# Mutating a minibinder against a DUF5004 protein

The target was a DUF5004 domain-containing protein from Bacteroidota: MHNMKFTRRFFIPCILLTIMVWASCKVDKVSPVTESVKDISGTWKVIKATRNGTDITAYNGVDFSQFSIVFKSGTYTLNNRLPFLTDTSGTYSLNDPQYPMQISFAPVGETAIKTDFVYPIVTGVRNIDLTFSANPGCNSNIYIYTLQKVN

The starting design was an 88-residue minibinder: MSEVKLKLKHMEIEEDEEDPNYLIARARFEADSSNVREVADAARQKAAEIVQERGYEIDLAVHDSSVTIKVEGDKAIANVSVRFKLKQ

The two are predicted to dock like this:
């Protein structure tokens, strides 16, 4: 019997067993927890405005530092009117409590306004963008107001 | 039968600038469902799987996600950002 390569033949089964042991080191699959209910309560200050992608925060001479929204328990209160959007406080709702992608504003005595937004996932400075069209059904301007949570 | 089929189109993984014990995964998927909630649940779970496949050890009990879904007929495009806590 030749003493060549027979030890390699036996090493192959050992390598396969080692691979199986490494594959068995995979973490037990645990389903991710149910997504938490989202809460946007707090005071949010307008820090930036754009029109069709152009920054108008300084362009229009409007002092956006004076504008904020307080969200609390299904109501929103404006500390000043939001330029080019609404000047009336009212109620708000999220389109989904766990995966919100839109906010509906219902100003008192006015037609409801829906806006897309992206929920902020950071723990520190939190921003949301509210998107509006000033003239639906035509070549409309798209306004985006960036708000930052202050408390 | 309830599983949504997802096709990964783009993914970026970065450290959370505010807390290095967290990472943020940003992914885009094509989904074979127009059900927004089913697609959102599938997308965040798939992002967790991909992050683990890429060698990150994450705490599956601690995460937060933001999802934007655009429905296109019987399908959807899902953009998901998930913030995961790294295992200590």
């Amino acid at each position: 019997m030749h003493n060549m390569k027979f030890t390699r033949r036996f090493f192959i089964p050992c390598i396969l067993l080692t691979i199986m042991v490494w594959a068995s080191c995979k973490v037990d699959k645990v389903s991710p927890v149910t997504e938490s209910v989202k809460d946007i309560s707090g005071t949010w200050k307008v820090i930036k405005a754009t029109r069709n992608g152009t920054d108008i925060t300084a362009y229009n001479g409007v002092d956006f530092s004076q504008f904020s929204i307080v969200f609390k328990s299904g109501t929103y209160t404006l500390n000043n009117r939001l330029p080019f959007l609404t000047d009336t406080s009212g109620t708000y709702s999220l389109n989904d409590p766990q995966y919100p992608m839109q906010i509906s504003f219902a100003p008192v005595g006015e037609t409801a306004i829906k806006t897309d937004f992206v929920y902020p996932i950071v723990t520190g400075v939190r921003n949301i963008d509210l998107t509006f069209s000033a003239n639906p059904g035509c070549n409309s301007n798209i306004y985006i107001y960036t708000l930052q949570k202050v408390n | 039968m309830s599983e949504v089929k997802l096709k990964l189109k783009h993914m970026e993984i970065e450290e959370d600038e505010e807390d290095p014990n967290y990472l943020i995964a940003r992914a885009r998927f094509e989904a074979d469902s127009s059900n927004v909630r089913e697609v959102a649940d599938a997308a965040r779970q798939k992002a967790a799987e991909i992050v683990q496949e890429r060698g990150y050890e994450i705490d599956l009990a601690v995460h937060d996600s933001s999802v934007t879904i655009k429905v296109e007929g019987d399908k959807a495009i899902a953009n998901v950002s998930v913030r995961f806590k790294l295992k200590q």

The site consisted mostly of target loops. Helix 1 of the binder faced target Asp96, Gln98 and Tyr99 and reached Val33 and Glu35. Binder strand 3 and the loop before it met target Val30, Val33, Glu35, Tyr99, Met101, Tyr119 and Ile121.

All structures and binding effects here were computed, and would need confirming by experiment. Each trial made mutations in the best binder so far, called the template.

## Trial 1: I24P+A40V+H63F

Binder Ile24 grazed target Ile121, Ala40 rested on target Tyr99, and His63 touched target Val33 and hydrogen-bonded to Glu35. The I24P+A40V+H63F variant was predicted to be a far worse binder than the template. No reliable pose emerged. Proline may have disrupted strand 2, or valine crowded Tyr99, but the mutations were not separated.

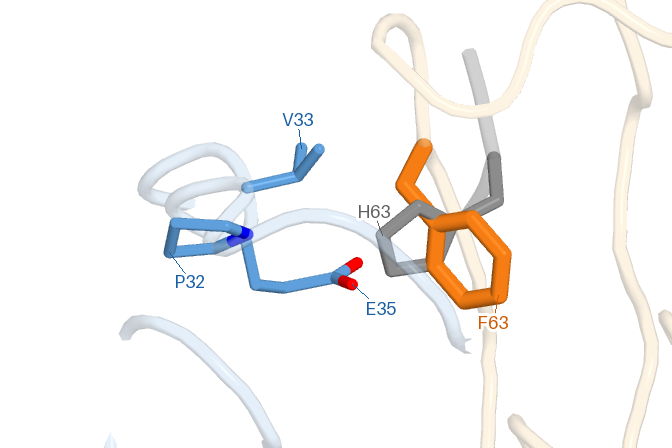
H63F is shown with the old side chain gray, the new one orange, and target Pro32, Val33 and Glu35 blue. In every panel, a dashed line is a polar contact in that particular model; a bond that most other predictions lack is treated as absent in the text.

## Trial 2: R44Y

Binder Arg44, on helix 1, formed a salt bridge with target Glu35 and hydrogen bonds to Tyr99 and the Val33 backbone. As a result of R44Y, predicted affinity decreased. Tyrosine kept the Val33 bond and lay against target Pro32 and Glu35, which probably did not make up for the lost salt bridge and Tyr99 contacts.

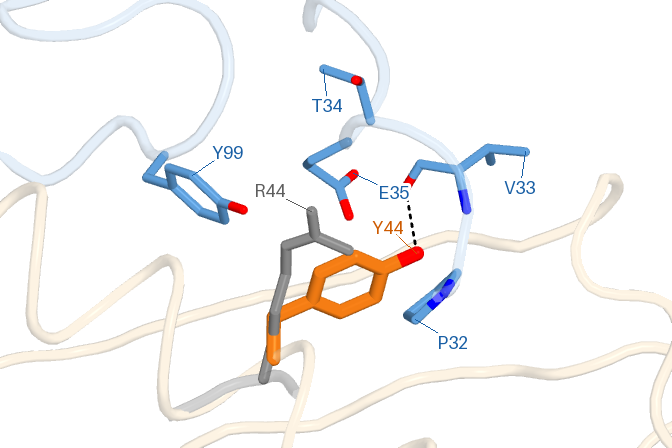
R44Y is shown with target Pro32, Val33, Glu35 and Tyr99.

## Trial 3: S65N

Binder Ser65, on strand 3, hydrogen-bonded to target Glu35 through both backbone and side chain. Modelled binding with S65N worsened. The binder shifted, asparagine only brushed target Val33 and Glu35, and binder Asp41 lost hold of target Tyr99. Although polar, the longer amide apparently could not stand in for a compact hydroxyl.

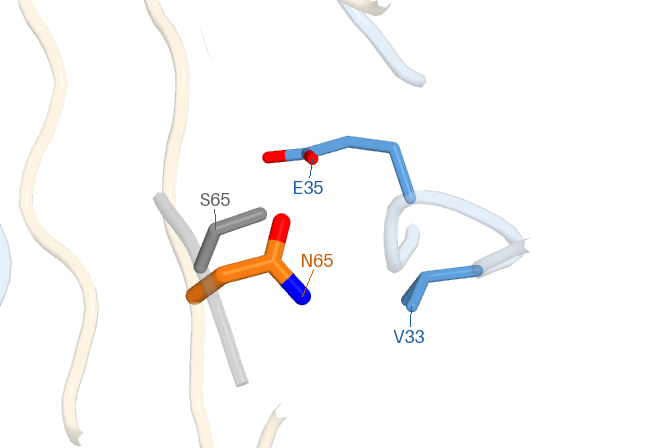
S65N appears beside target Val33 and Glu35, with the old binder laid onto the new pose.

## Trial 4: D64E+S65M

Binder Asp64 touched target Ile121 and sat near the like charge of Glu35, the partner of binder Ser65. The D64E+S65M variant, modelled with the target, seemed a much weaker binder. It could not be placed with confidence. Methionine removed the hydroxyl and glutamate lengthened an acid beside Glu35, so either could have contributed.

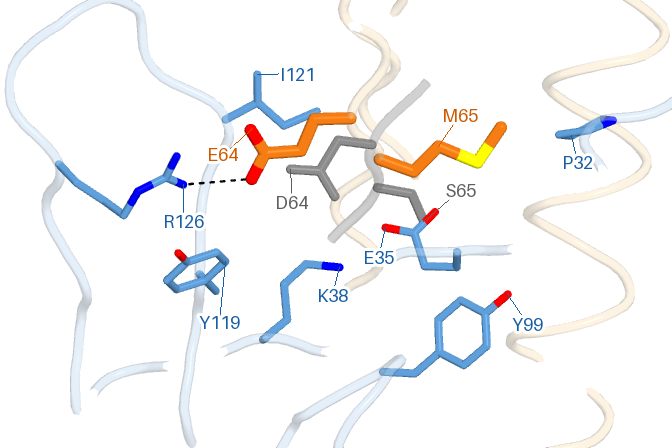
D64E+S65M is shown with target residues including Glu35, Lys38, Ile121 and Arg126.

## Trial 5: D16Q+Q45D+K87L

Binder loop residues Asp16 and Lys87 had no lasting target contact, while Gln45 on helix 1 grazed target Pro32. The D16Q+Q45D+K87L variant was predicted to be a better binder, and became the template.

Gln16 brushed target Thr123 and Gly124, Asp45 still grazed Pro32, and Leu87 stayed clear. Elsewhere, binder Ile24 and Arg26 engaged target Ile121 and binder Val36 met target Met101, while hydrogen bonds from binder Arg44 to target Tyr99 and binder Arg83 to target Thr123 disappeared. The mutated residues' own contacts did not explain the gain.

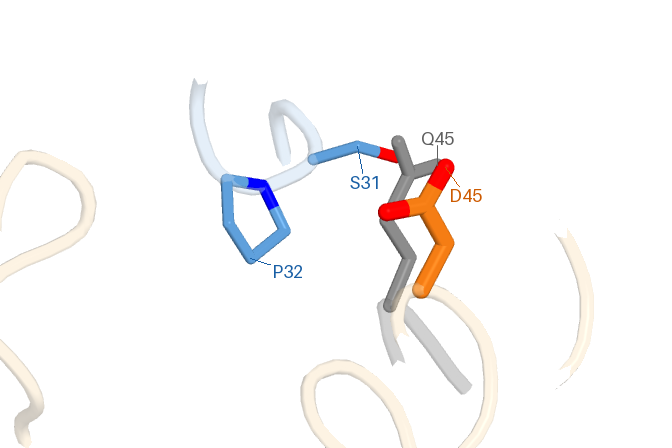
Q45D is shown with target Ser31 and Pro32.

## Trial 6: H63V

Binder His63, in the loop before strand 3, now lay against target Pro32 and Val33. With H63V, computed affinity increased, and the mutation was carried forward. Valine kept the Pro32 contact, and its backbone hydrogen-bonded to the backbones of target Thr34 and Ser36. Binder Gln52 and Leu60 also reached target Val30 and Ser31, respectively. Beta-branched residues favor extended conformations, which plausibly helped the two chains pair.

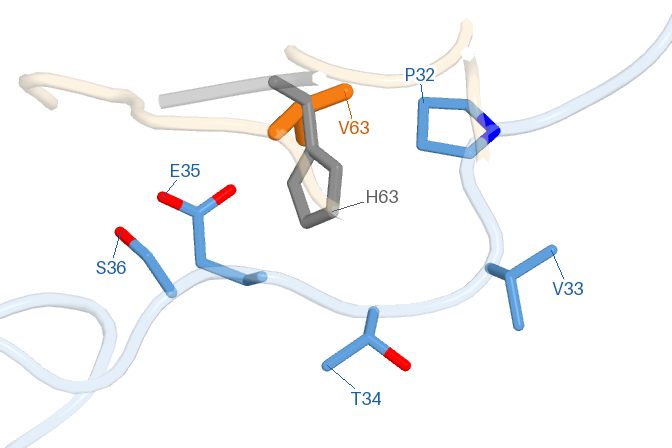
H63V is shown along target Pro32 through Ser36.

## Trial 7: V62G+S65T

Binder Val62 leaned on target Ser36, while Ser65 hydrogen-bonded to target Glu35 and, through its backbone, Arg126. Predicted binding with V62G+S65T improved, and both mutations entered the template.

Gly62 and binder Leu60 paired with the backbone of target Thr34, although helix 1 lost its packing against target Pro32. Thr65 preserved serine's bonds and added contact with target Tyr99. Glycine may have let the loop approach more closely, while threonine supplied a methyl group without giving up the hydroxyl. Neither was tested alone.

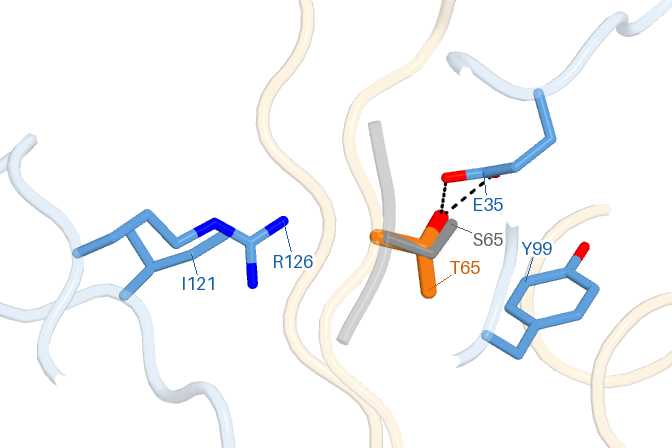
S65T is shown with target Glu35, Tyr99, Ile121 and Arg126.

## Trial 8: A48G+R83H

Binder Ala48 on helix 1 lightly touched target Val33, and Arg83 on strand 4 skimmed target Ile121 and Gly124. In the modelled complex, A48G+R83H seemed a far weaker binder. His83 settled against Ile121, but the binder moved, breaking hydrogen bonds from its Arg26 to target Ile121 and its Arg44 to target Tyr99. Glycine may have loosened the helix, though histidine could share the blame.

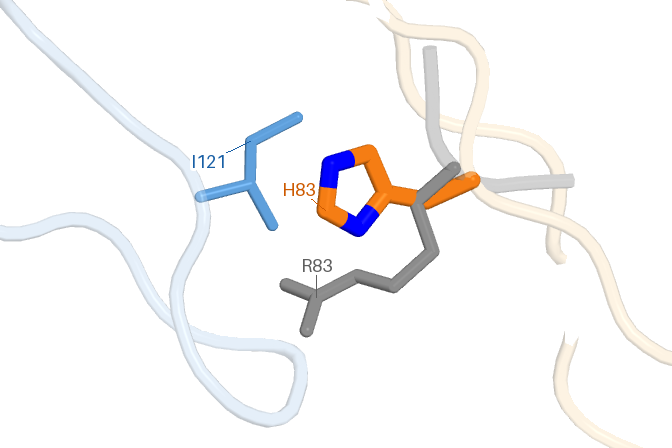
R83H appears beside target Ile121, with the old binder laid onto the new pose.

## Trial 9: D41N+R44Y

Binder Asp41 and Arg44 both hydrogen-bonded to target Tyr99, and Arg44 also touched target Val33 and paired with the charge of Glu35. The D41N+R44Y variant was predicted to bind far worse than the template. No dependable pose was found. R44Y alone had cost less on an earlier template, suggesting that altering both partners of Tyr99 compounded the damage.

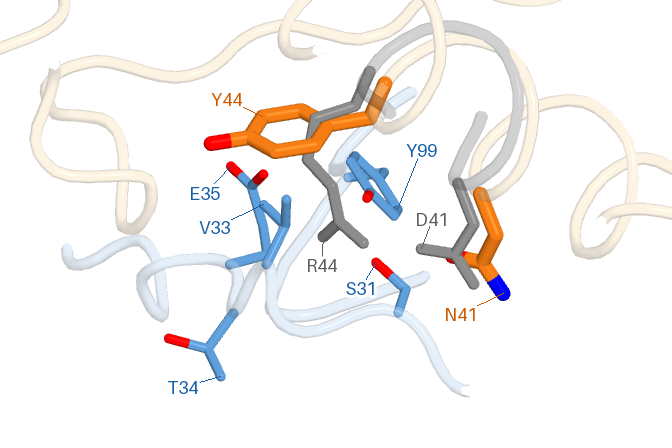
D41N+R44Y is laid onto the earlier design's pose, near target Val33, Glu35 and Tyr99.

## Trial 10: D45Y+A61Y

Binder Asp45 and the loop residue Ala61 made only glancing contact with target Val33 and Thr34, respectively. As a result of D45Y+A61Y, predicted affinity fell sharply. Tyr45 met target Pro32 and Tyr61 met Val33, but the pose changed, and binder Arg26 and Arg44 lost their bonds to target Ile121 and Tyr99. One or both rings probably made room by displacing the binder.

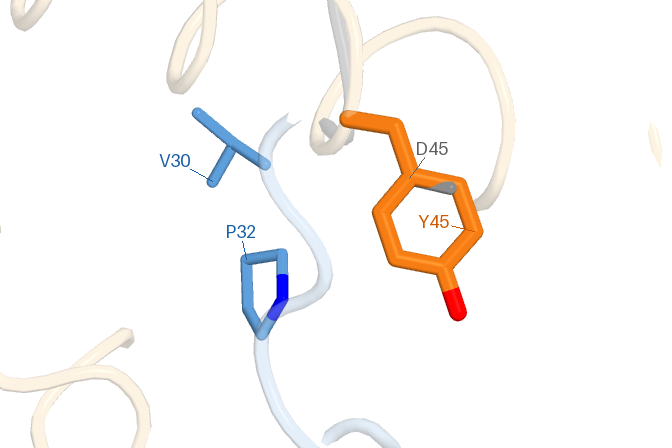
D45Y appears near target Val30 and Pro32, with the old binder laid onto the new pose.

## Trial 11: R44A+D45Q

Binder Arg44 engaged target Val33, Glu35 and Tyr99, while its neighbor Asp45 just reached Val33. Computed binding with R44A+D45Q held about level, and the template was kept. Alanine gave up the salt bridge and the Tyr99 bond, but Gln45 hydrogen-bonded to the backbones of target Ser31 and Val33 and lay against Pro32 and Val33. These gains may have offset the loss of arginine.

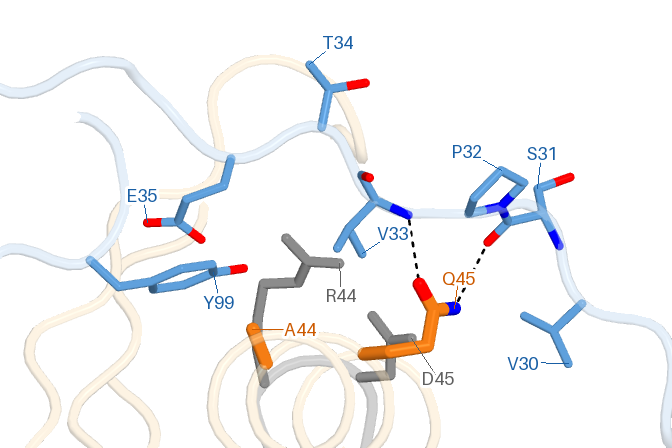
R44A+D45Q is shown with target Val30 through Glu35 and Tyr99.

## Trial 12: R28I+V36K+S81A

Binder Arg28 had no stable target contact, Val36 rested on target Met101, and Ser81 grazed target Ile121. The modelled R28I+V36K+S81A variant seemed about as strong a binder, and was not adopted. Contacts were essentially unchanged. Lys36 still met Met101, presumably using its hydrocarbon stem in place of valine.

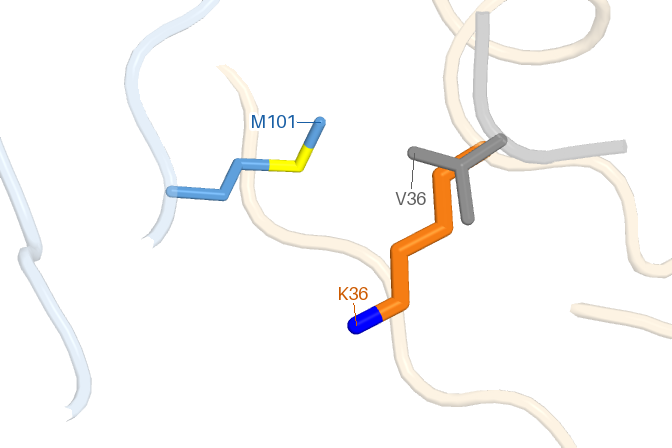
V36K is shown with target Met101.

## Trial 13: E57D

Binder Glu57 lay in a loop without a regular target partner. The E57D variant was predicted to bind about as well as the template, which stayed in place. Aspartate found no partner either, although binder Ser66 gained contact with target Pro120. Shortening an acid outside the interface probably mattered little.

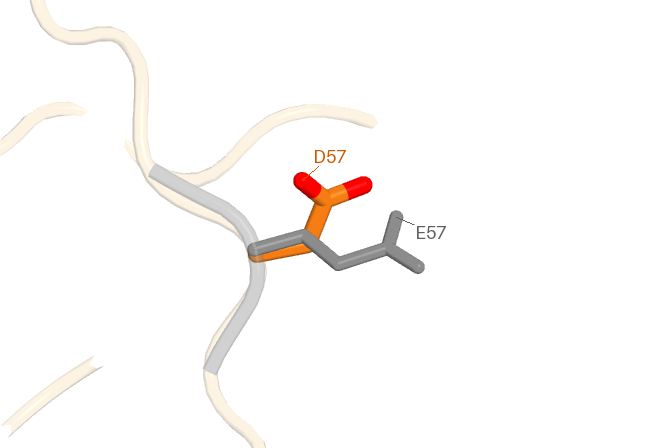
E57D is shown with no target residue close enough to draw.

## Trial 14: V63N+D64E+T65D

Binder Val63 paired with the backbones of target Thr34 and Ser36, Asp64 formed salt bridges with target Lys38 and Arg126, and Thr65 engaged target Glu35, Tyr99 and Arg126. With V63N+D64E+T65D, expected affinity dropped steeply.

Asn63 lost contact, Glu64 took over the bonds to Ser36, and Asp65 took over the salt bridges while lying near the negative Glu35. Binder Ser66 now bonded to Glu35, and binder Asp41 left Tyr99. The strand seemed to have slipped by one residue, perhaps because Glu35 repelled an acid at position 65.

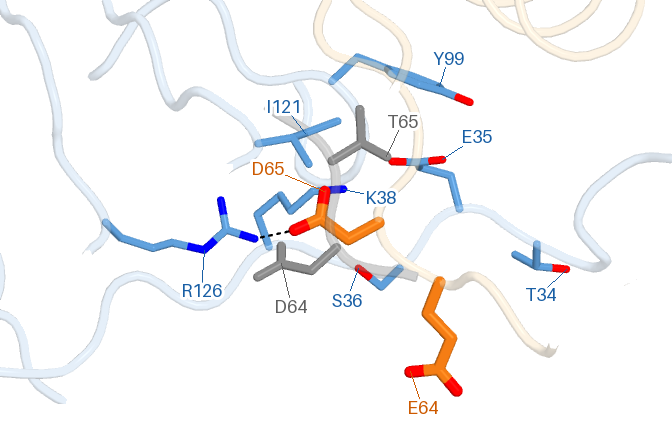
D64E+T65D is shown with target residues including Glu35, Ser36, Lys38 and Arg126.

## Trial 15: R83K

Binder Arg83 made marginal contact with target Ile121 and Gly124. Predicted binding with R83K held, and the template was unchanged. Lysine kept the positive charge and hydrogen-bonded to the Gly124 backbone. At the rim of an interface, such a bond may add little because water competes for it.

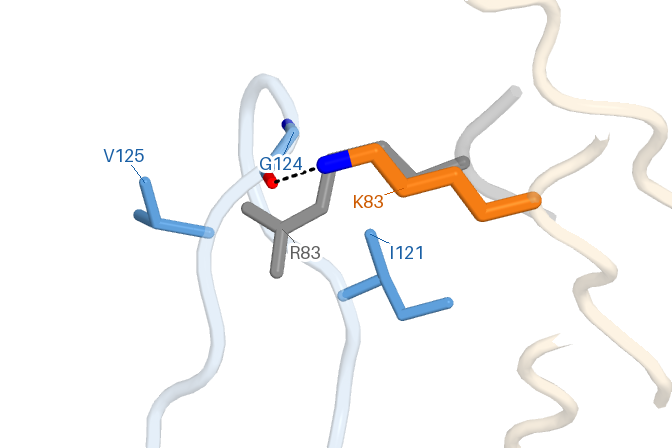
R83K is shown with target Ile121, Gly124 and Val125.

## Trial 16: E18K+R37Y+D41S

Binder Glu18 grazed target Thr123. Binder Arg37 formed a salt bridge with target Asp96, bonded to Gln98 and, like binder Asp41, touched Tyr99. Modelled with the target, E18K+R37Y+D41S seemed little different as a binder, and was not carried forward.

Lys18 had no lasting contact, Ser41 scarcely reached Tyr99, and binder Val67 and Ile69 left target Met101. However, Tyr37 hydrogen-bonded to target Asn95 and covered Asp96, Tyr99 and Met101. Its ring may have balanced the losses.

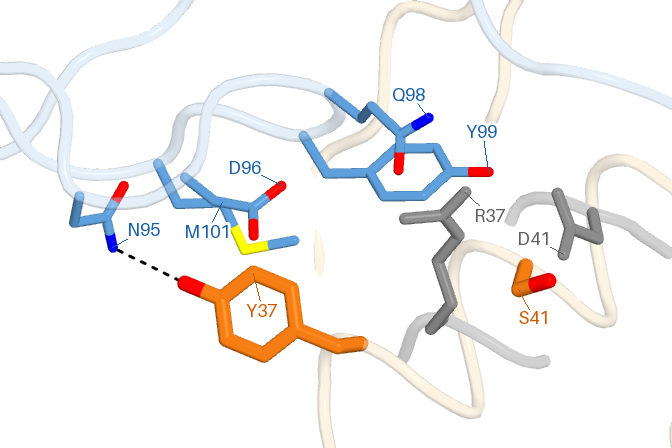
R37Y+D41S is shown with target Asn95, Asp96, Gln98, Tyr99 and Met101.

## Trial 17: K9L

Binder Lys9, on strand 1, made no persistent target contact. The K9L variant was predicted to be about as good a binder as the template, and was set aside. Leucine also stayed out of the interface, which likely explained the result.

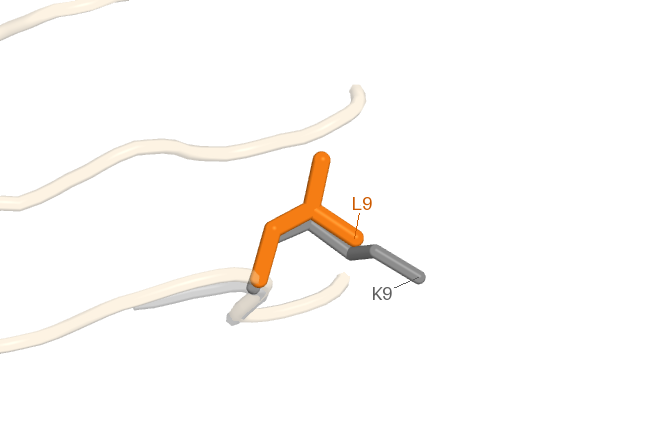
K9L is shown with no target residue near enough to draw.

## The final design

The best design came from trial 7 and carried D16Q+Q45D+V62G+H63V+S65T+K87L. It was predicted to bind far better than the start, with a confidently modelled interface.

Its sequence was: MSEVKLKLKHMEIEEQEEDPNYLIARARFEADSSNVREVADAARDKAAEIVQERGYEIDLAGVDTSVTIKVEGDKAIANVSVRFKLLQ

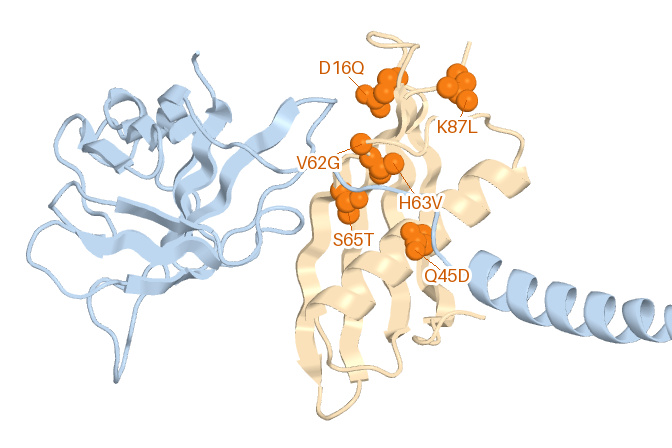
The final complex is shown with the target pale blue, the binder pale orange, and side chains that differ from the start as orange spheres.

## What this target wants from a binder

The predictions favored backbone pairing between binder positions 60, 62 and 63 and the target loop at Thr34 and Ser36. Valine at 63 was the only improvement isolated. Glycine at 62 and threonine at 65 helped as a pair, and a small hydroxyl side chain at 65 appeared to suit target Glu35. Binder Asp64 complemented target Lys38 and Arg126.

In the favored model, binder Val36, Ala40, Val67 and Ile69 supplied nonpolar surface for target Tyr99 and Met101, while binder Ile24 and Arg26 held target Ile121. Binder Arg37, Asp41 and Arg44 provided polar partners for target Asp96, Tyr99 and Glu35. They were replaced without predicted loss only in variants that gained other contacts.

The predictions argued against longer or acidic side chains at binder position 65, and against tyrosine at 44. Combinations with proline in strand 2, glycine in helix 1 or tyrosines at 45 and 61 also fared badly. Every variant that shifted the pose was predicted to bind worse, whatever new contacts it made.